The target was a DUF3368 domain-containing protein from Archaea.

Target sequence: MIVISDTSPIIYFAKIGQLQILKDLYSKIYVPDAVWEELVYPLSRHYNKIPKDIKYALRAKEEGWIIIKNPETIKFYELALELSKNLGRGEAHAIALSLEINADLLLINDKMAKNIAELRGINTKWNAAVLLEAYEKNLFKSYQEFKINLDKMIESGLWIEKSLYEELLNKAKTIK

Starting minibinder sequence: MTTDEQYREFKRVMNEVEASLVFAIRSAMDSGESPETVARGKQLIRELYRFMREAAEWFYELAQ

Predicted starting complex, target first:
């Protein structure tokens, strides 16, 4: 299973102290250098109050479960440049890499970037879907533990529509 | 100029270098340059990404 991640899925899991969920679910995650650069030096205002502390990213790389990988063909470098006109550079490179290596899954939160990836045939998951998968796989012991972690991530800056939040809670109630 | 502003400007310049290099490699391919010449260009892209990664870590140190 080949899993690629954009920046924000990793940052939000780290921010709530649950980065190990990504390791437990996927074993290894690939990120392009464009995403790695954002992990070590986040400049986006959307990551409000994320400390410029690279220790979580460096530890994951040292442990070998976050792996740096870039597109290798001109076709996909060109695609990343074109996508960067309308998406963040990390998102653009993650999508291009996903297409080049036929990734099984792309972790990505931005709605426009998700839609573009899916139109190109990439399977995507955003953080709320990853939390739901973690619950389905018994990484949370209860509905309450799932809800606490979802709420922490929303408090940390993950935006979700009210109707989608209610849908996620209802879906989680059917798991156990 | 803050470290954040310096890094943002650094990335802007590096993104332009990246685009220029990708364009040059495409042009070389379209002109029928040898696979070896094209491969040397691709190696330059890999070196550019390594440089940008090391630079991001160095700017992080400056921001501490």
């Amino acid at each position: 299973m080949i899993v690629i991640s954009d920046t924000s899925p990793i940052i939000y899991f780290a921010k709530i102290g649950q980065l190990q969920i990504l390791k437990d679910l996927y074993s290894k995650i690939y990120v392009p250098d464009a995403v790695w650069e954002e992990l070590v030096y986040p400049l986006s205002r959307h990551y409000n109050k994320i400390p410029k502390d690279i220790k979580y990213a460096l530890r994951a790389k040292e442990e070998g479960w976050i792996i740096i990988k870039n597109p290798e063909t001109i076709k996909f470098y060109e695609l990343a440049l074109e996508l960067s006109k309308n998406l963040g550079r990390g998102e653009a490179h993650a999508i291009a890499l996903s297409l080049e290596i036929n990734a099984d899954l792309l972790l990505i939160n931005d709605k426009m970037a998700k839609n573009i990836a899916e139109l190109r045939g990439i399977n995507t998951k955003w953080n709320a879907a990853v939390l739901l998968e973690a619950y389905e796989k018994n990484l949370f012991k209860s509905y309450q533990e799932f809800k606490i972690n979802l709420d922490k991530m929303i408090e940390s800056g993950l935006w979700i529509e009210k109707s989608l939040y209610e849908e996620l809670l209802n879906k989680a109630k059917t798991i156990k | 100029m803050t470290t954040d502003e310096q890094y943002r400007e650094f990335k802007r310049v590096m993104n332009e270098v990246e685009a220029s290099l990708v364009f040059a490699i495409r042009s070389a391919m379209d002109s029928g340059e040898s696979p070896e010449t094209v491969a040397r260009g691709k190696q330059l892209i890999r070196e550019l990404y390594r440089f940008m990664r090391e630079a991001a870590e160095w700017f992080y140190e400056l921001a501490q």

All structures and outcomes reported here were computed rather than measured, and real binding may differ from these predictions.

Round 1 tested Met29→Ile in the binder's first helix, where methionine lay against target Ile74. Predicted binding was essentially unchanged, and the starting design remained the current lead. Isoleucine reached the same residue, suggesting that this contact did not require methionine.

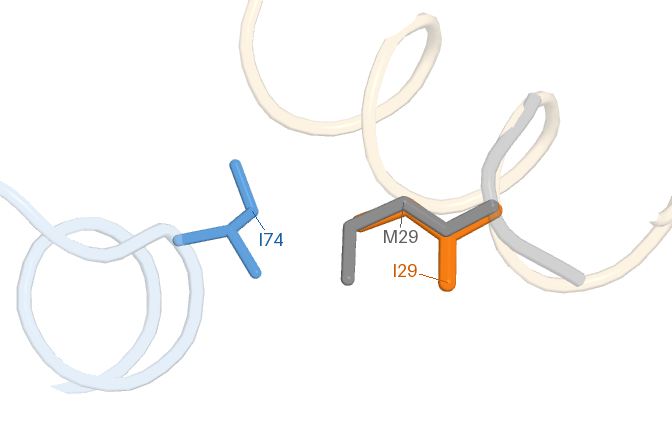
Met29→Ile beside target Ile74, with the old side chain in gray, the new one in orange and target residues in blue. The close-ups each come from a single predicted structure, whose polar contacts are dashed; the description keeps to bonds found in a majority of the models.

Round 2 combined Ile45→Met/Tyr60→Ser in the second helix. Ile45 had touched target Tyr77, while Tyr60 had rested on target Lys52, Asp53 and Ile54 and hydrogen-bonded to the Lys52 backbone. The pair was predicted to boost binding and was carried forward. Met45 kept the Tyr77 contact, and Ser60 formed a hydrogen bond to the backbone of target Val40. A short hydroxyl side chain may have suited that spot better than a bulky ring, but neither replacement was tested alone.

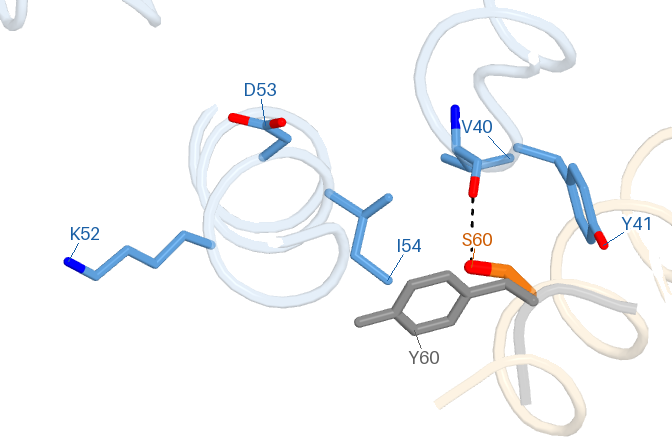
Tyr60→Ser with target Val40, Tyr41, Lys52, Asp53 and Ile54.

In round 3, Ala19→Lys altered a first-helix residue that touched target Leu81. The replacement made little difference to predicted binding and was not kept. Lysine also met Leu81, and its charge found no partner, which probably explained the lack of benefit.

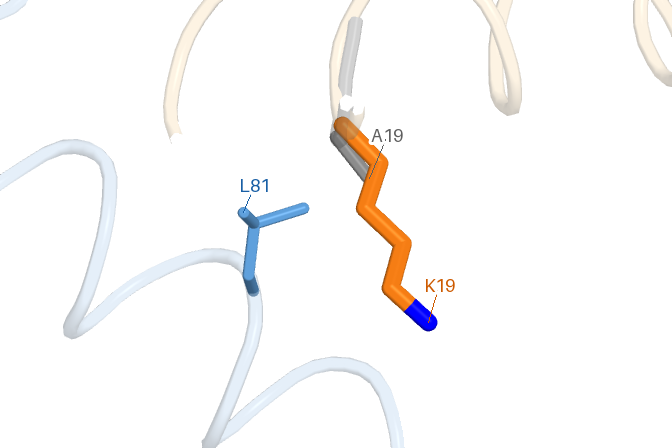
Ala19→Lys next to target Leu81.

Round 4 introduced Met52→Arg in the second helix, where methionine only grazed target Glu37 and Arg89. Predicted binding improved, and this variant became the current lead. Arg52 lay along Glu37 and formed a salt bridge with it, while binder Glu18 gained a hydrogen bond to target His93. Pairing with the acidic side chain apparently outweighed the cost of placing a positive charge near target Arg89.

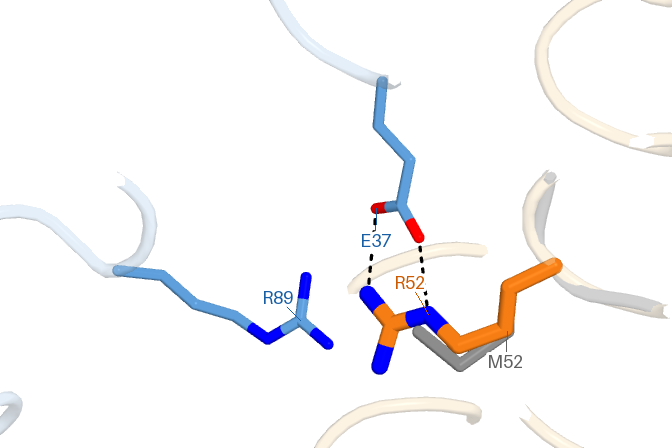
Met52→Arg with target Glu37 and Arg89.

Round 5 returned to the alanine facing target Leu81 with Ala19→Glu. The variant was predicted to bind about as well as the current lead, which was retained. Glutamate preserved the Leu81 contact and added no other. Since neither charge had an appreciable effect, position 19 seemed to have room for longer side chains without rewarding them.

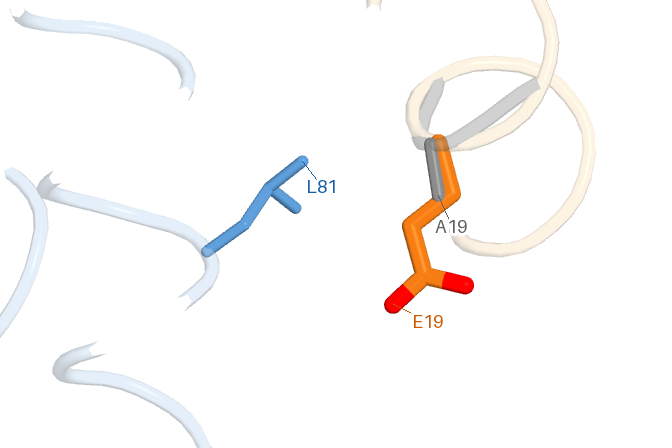
Ala19→Glu next to target Leu81.

In round 6, Glu57→Leu replaced a second-helix residue that hydrogen-bonded to target Trp36 and touched target Val40. Predicted binding stayed about level, and Glu57 was kept. Leucine maintained the Val40 contact but could not form the hydrogen bond. Either that bond contributed little, or a nonpolar neighbor for the valine made up for it.

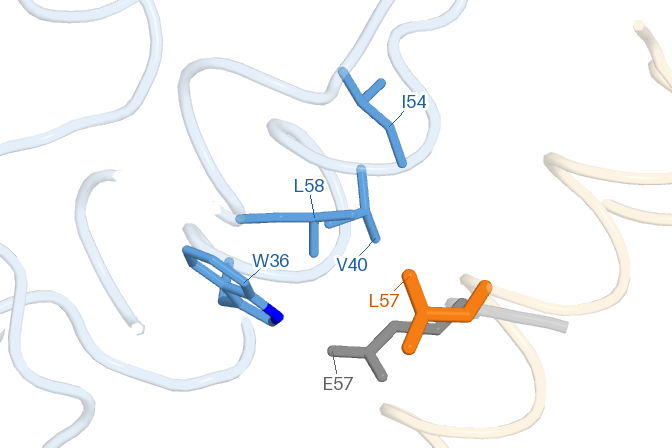
Glu57→Leu among target Trp36, Val40, Ile54 and Leu58.

Round 7 examined Tyr7→Ile, early in the first helix, where the ring leaned on target loop residues Tyr41 and Leu43. The variant was predicted to bind far more weakly and was discarded. Isoleucine touched target Tyr41 and Pro42 but not Leu43. Target Tyr41 also lost its hydrogen bonds with binder Asp4 and its contact with binder Thr3, although it picked up binder Lys11 and Ala56. The aromatic ring probably helped seat this loop against the start of the helix in a way the shorter, branched side chain could not.

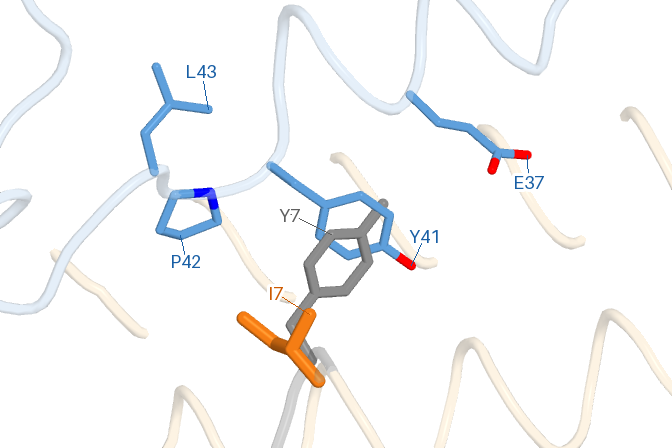
Tyr7→Ile with target Glu37, Tyr41, Pro42 and Leu43.

Round 8 paired Arg53→His/Gln64→Glu. Arg53, in the second helix, had contacted target Asp33, Trp36 and Ile68 and formed a salt bridge with Asp33; the C-terminal Gln64 had only brushed target Ile54. Predicted binding was greatly reduced, so neither replacement was kept. His53 still touched Asp33 and Trp36, but it had a hydrogen bond in place of the salt bridge and no longer reached Ile68. Glu64 made no stable contact. The loss of arginine's length and charge was the likelier cause, though the two effects were not separated.

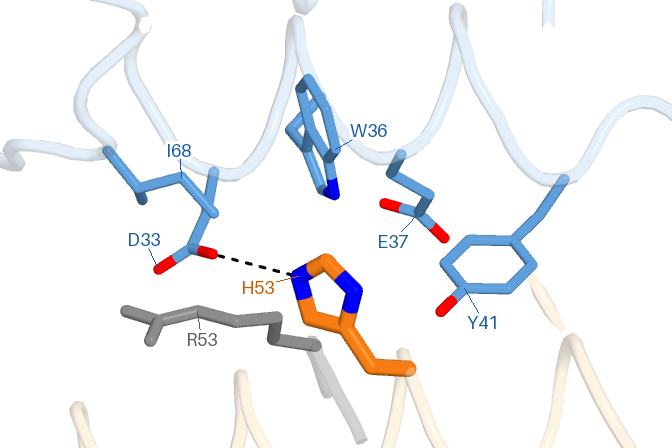
Arg53→His with target Asp33, Trp36, Glu37, Tyr41 and Ile68.

In round 9, Arg52→Pro changed the binder residue that formed a salt bridge with target Glu37 near target Arg89. This was predicted to diminish binding sharply, and Arg52 stayed. Proline hardly reached Glu37, and the hydrogen bond from binder Glu18 to target His93 disappeared. Binder Lys11 paired with Glu37 instead, evidently without compensating. Besides removing the arginine's salt bridge, proline may have distorted the second helix, since it lacks the backbone hydrogen needed for helical bonding.

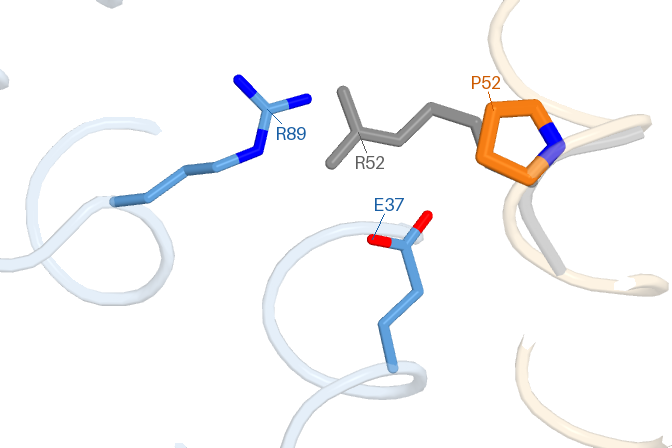
Arg52→Pro with target Glu37 and Arg89.

Round 10 applied Asp4→Asn/Asn15→Ser to the first helix. Asp4 had touched target Tyr41 and Leu43, with hydrogen bonds to Tyr41 and a salt bridge to target Lys49, and Asn15 had hydrogen-bonded to target Arg89. A large reduction in predicted binding followed, and the pair was dropped. Asn4 preserved the Tyr41 and Leu43 interactions but, being neutral, lost the salt bridge. The shorter Ser15 had no lasting contact with the target. Either polar loss, or both, could have been responsible.

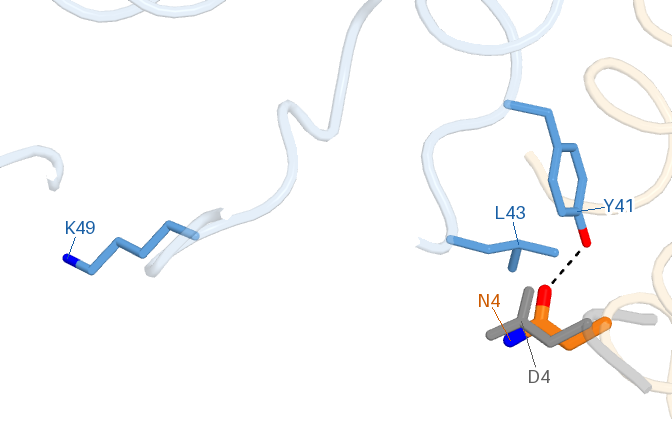
Asp4→Asn with target Tyr41, Leu43 and Lys49.

Round 11 tested Arg52→Lys, again at the binder residue paired with target Glu37. Although the positive charge was conserved, the variant was predicted to bind much more weakly and was set aside. The lysine touched Glu37 without forming a salt bridge and remained close to target Arg89, while binder Glu18 lost its bond to target His93. Of the residues tried here, only arginine formed the bridge, suggesting that the reach and shape of its guanidinium group mattered beyond charge alone.

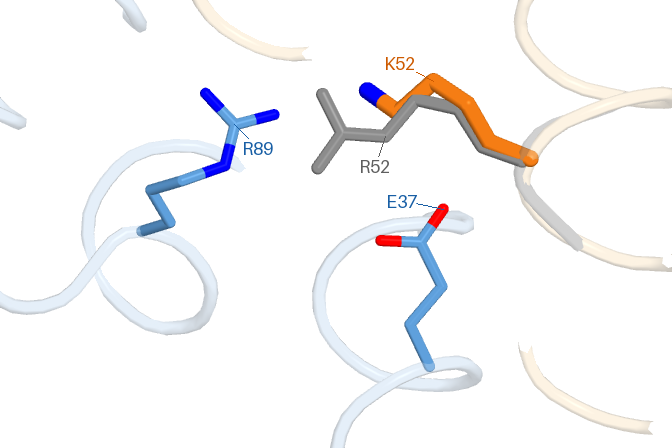
Arg52→Lys with target Glu37 and Arg89.

In round 12, Ala56→Leu enlarged a second-helix residue that sat against target Glu37. Predicted binding was strongly reduced, and the alanine was retained. Leucine touched target Val40 and Tyr41 as well as Glu37, but Tyr41 lost its contact with binder Thr3 and its hydrogen bond to the backbone of binder Asp4. The bond between binder Glu18 and target His93 also went. The extra bulk probably disturbed a close fit, gaining local contacts at the expense of others.

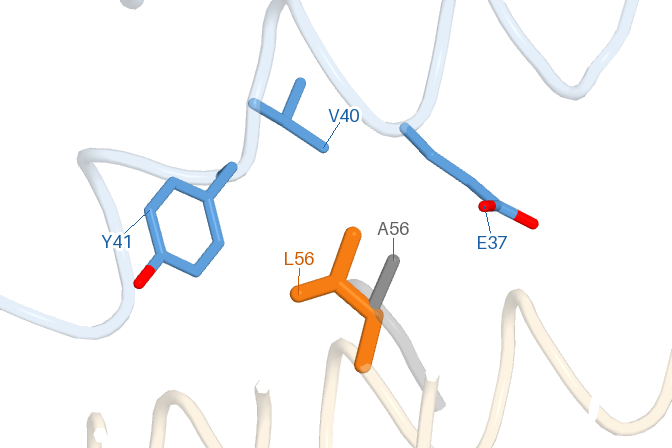
Ala56→Leu with target Glu37, Val40 and Tyr41.

Round 13 introduced Tyr49→Trp in the second helix, where tyrosine lay among target Asp33, Asn70, Tyr77 and His93. The resulting design was predicted to bind more tightly and became the current lead. Tryptophan retained all these neighbors and also reached target Pro71, while binder Ile25 gained a contact with target Tyr77. The broader indole ring likely filled this partly aromatic site more completely.

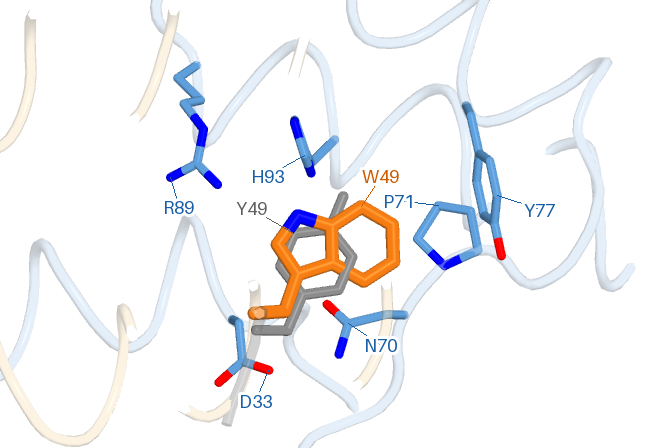
Tyr49→Trp among target Asp33, Asn70, Pro71, Tyr77, Arg89 and His93.

Round 14 examined Arg8→Val, at a first-helix position adjoining target Leu43. No appreciable change in predicted binding resulted, and Arg8 was kept. Valine made the same contact, so the leucine apparently needed only some hydrocarbon surface, which either side chain could supply.

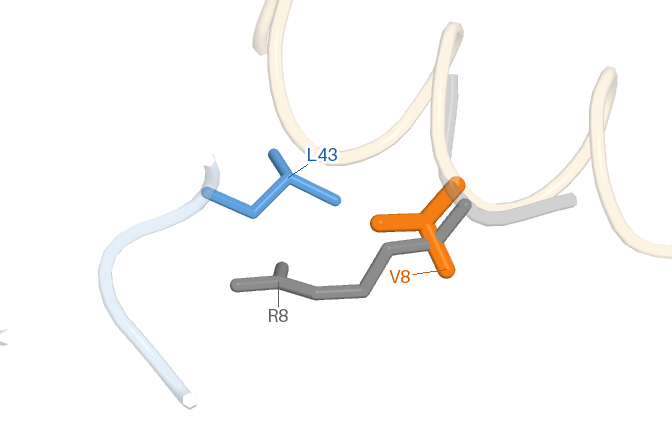
Arg8→Val beside target Leu43.

In round 15, Ala56→His revisited the alanine resting on target Glu37. The replacement was predicted to diminish binding greatly and was not adopted. Histidine touched target Glu37 and Val40, but, as with leucine, binder Thr3 and the Asp4 backbone lost their interactions with target Tyr41. Binder Arg8 also parted from target Leu43. Similar results from two chemically different residues pointed to size as the constraint at position 56.

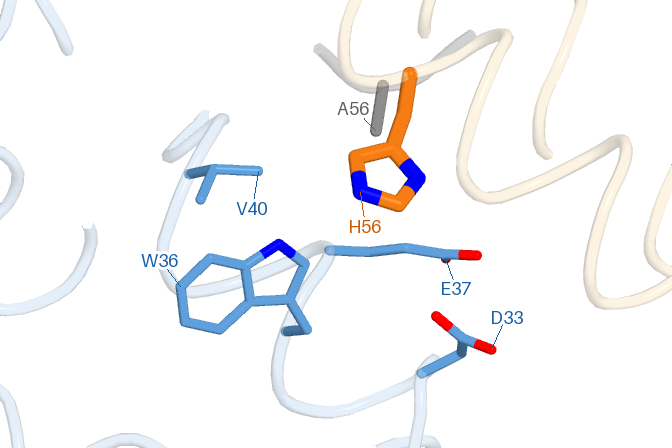
Ala56→His with target Asp33, Trp36, Glu37 and Val40.

Round 16 tested Met29→Glu at the first-helix contact with target Ile74. Predicted binding was effectively unchanged, leaving the current lead in place. Glutamate still lay against Ile74, as isoleucine had, which suggested that this position accepted quite different side chains.

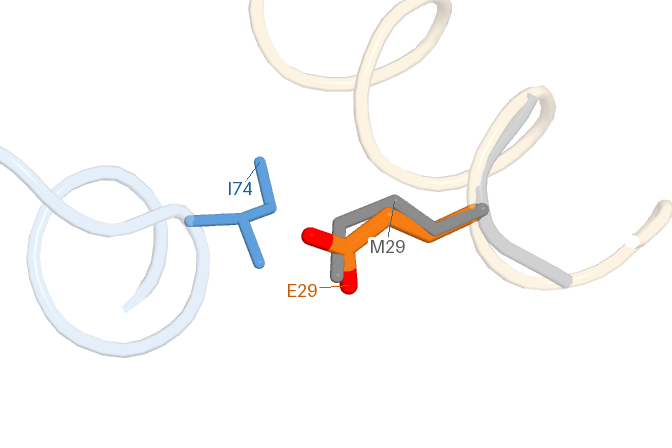
Met29→Glu beside target Ile74.

The best design overall came from round 13 and carried Ile45→Met/Tyr49→Trp/Met52→Arg/Tyr60→Ser. It was predicted to bind far more tightly than the starting design, and its interface was modelled with confidence.

Final sequence: MTTDEQYREFKRVMNEVEASLVFAIRSAMDSGESPETVARGKQLMRELWRFRREAAEWFSELAQ

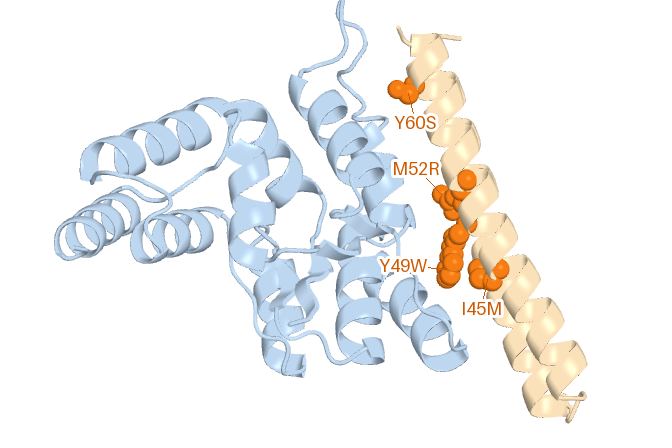
The whole final complex, with the target in pale blue, the binder in pale orange and side chains that differ from the start as orange spheres.

Taken together, the predictions favored a second helix with a large aromatic residue, tryptophan, at position 49 against target Pro71, Tyr77 and His93, an arginine at 52 to pair with target Glu37, and a small alanine at 56. On the first helix, they favored Tyr7 against the target's Tyr41 loop. Paired replacements gave less direct support to binder Arg53 at target Asp33, Met45 at target Tyr77 and Ser60 at the target Val40 backbone. The same held for keeping binder Asp4 and Asn15, although the final model no longer showed their links to target Lys49 and Arg89.

Binder Glu18 and Arg26 formed salt bridges with target Arg89 and Glu78, and binder Val22 and Ile25 covered the target's Ile74, Tyr77 and Leu81 surface, but these positions were never varied. Binder positions 8, 19, 29 and 57 tolerated the replacements tried, without predicted gain. The predictions disfavored bulk at 56, proline or even lysine at 52, and isoleucine in place of the ring at 7. Added contacts brought no predicted benefit when they loosened the start of the first helix from target Tyr41.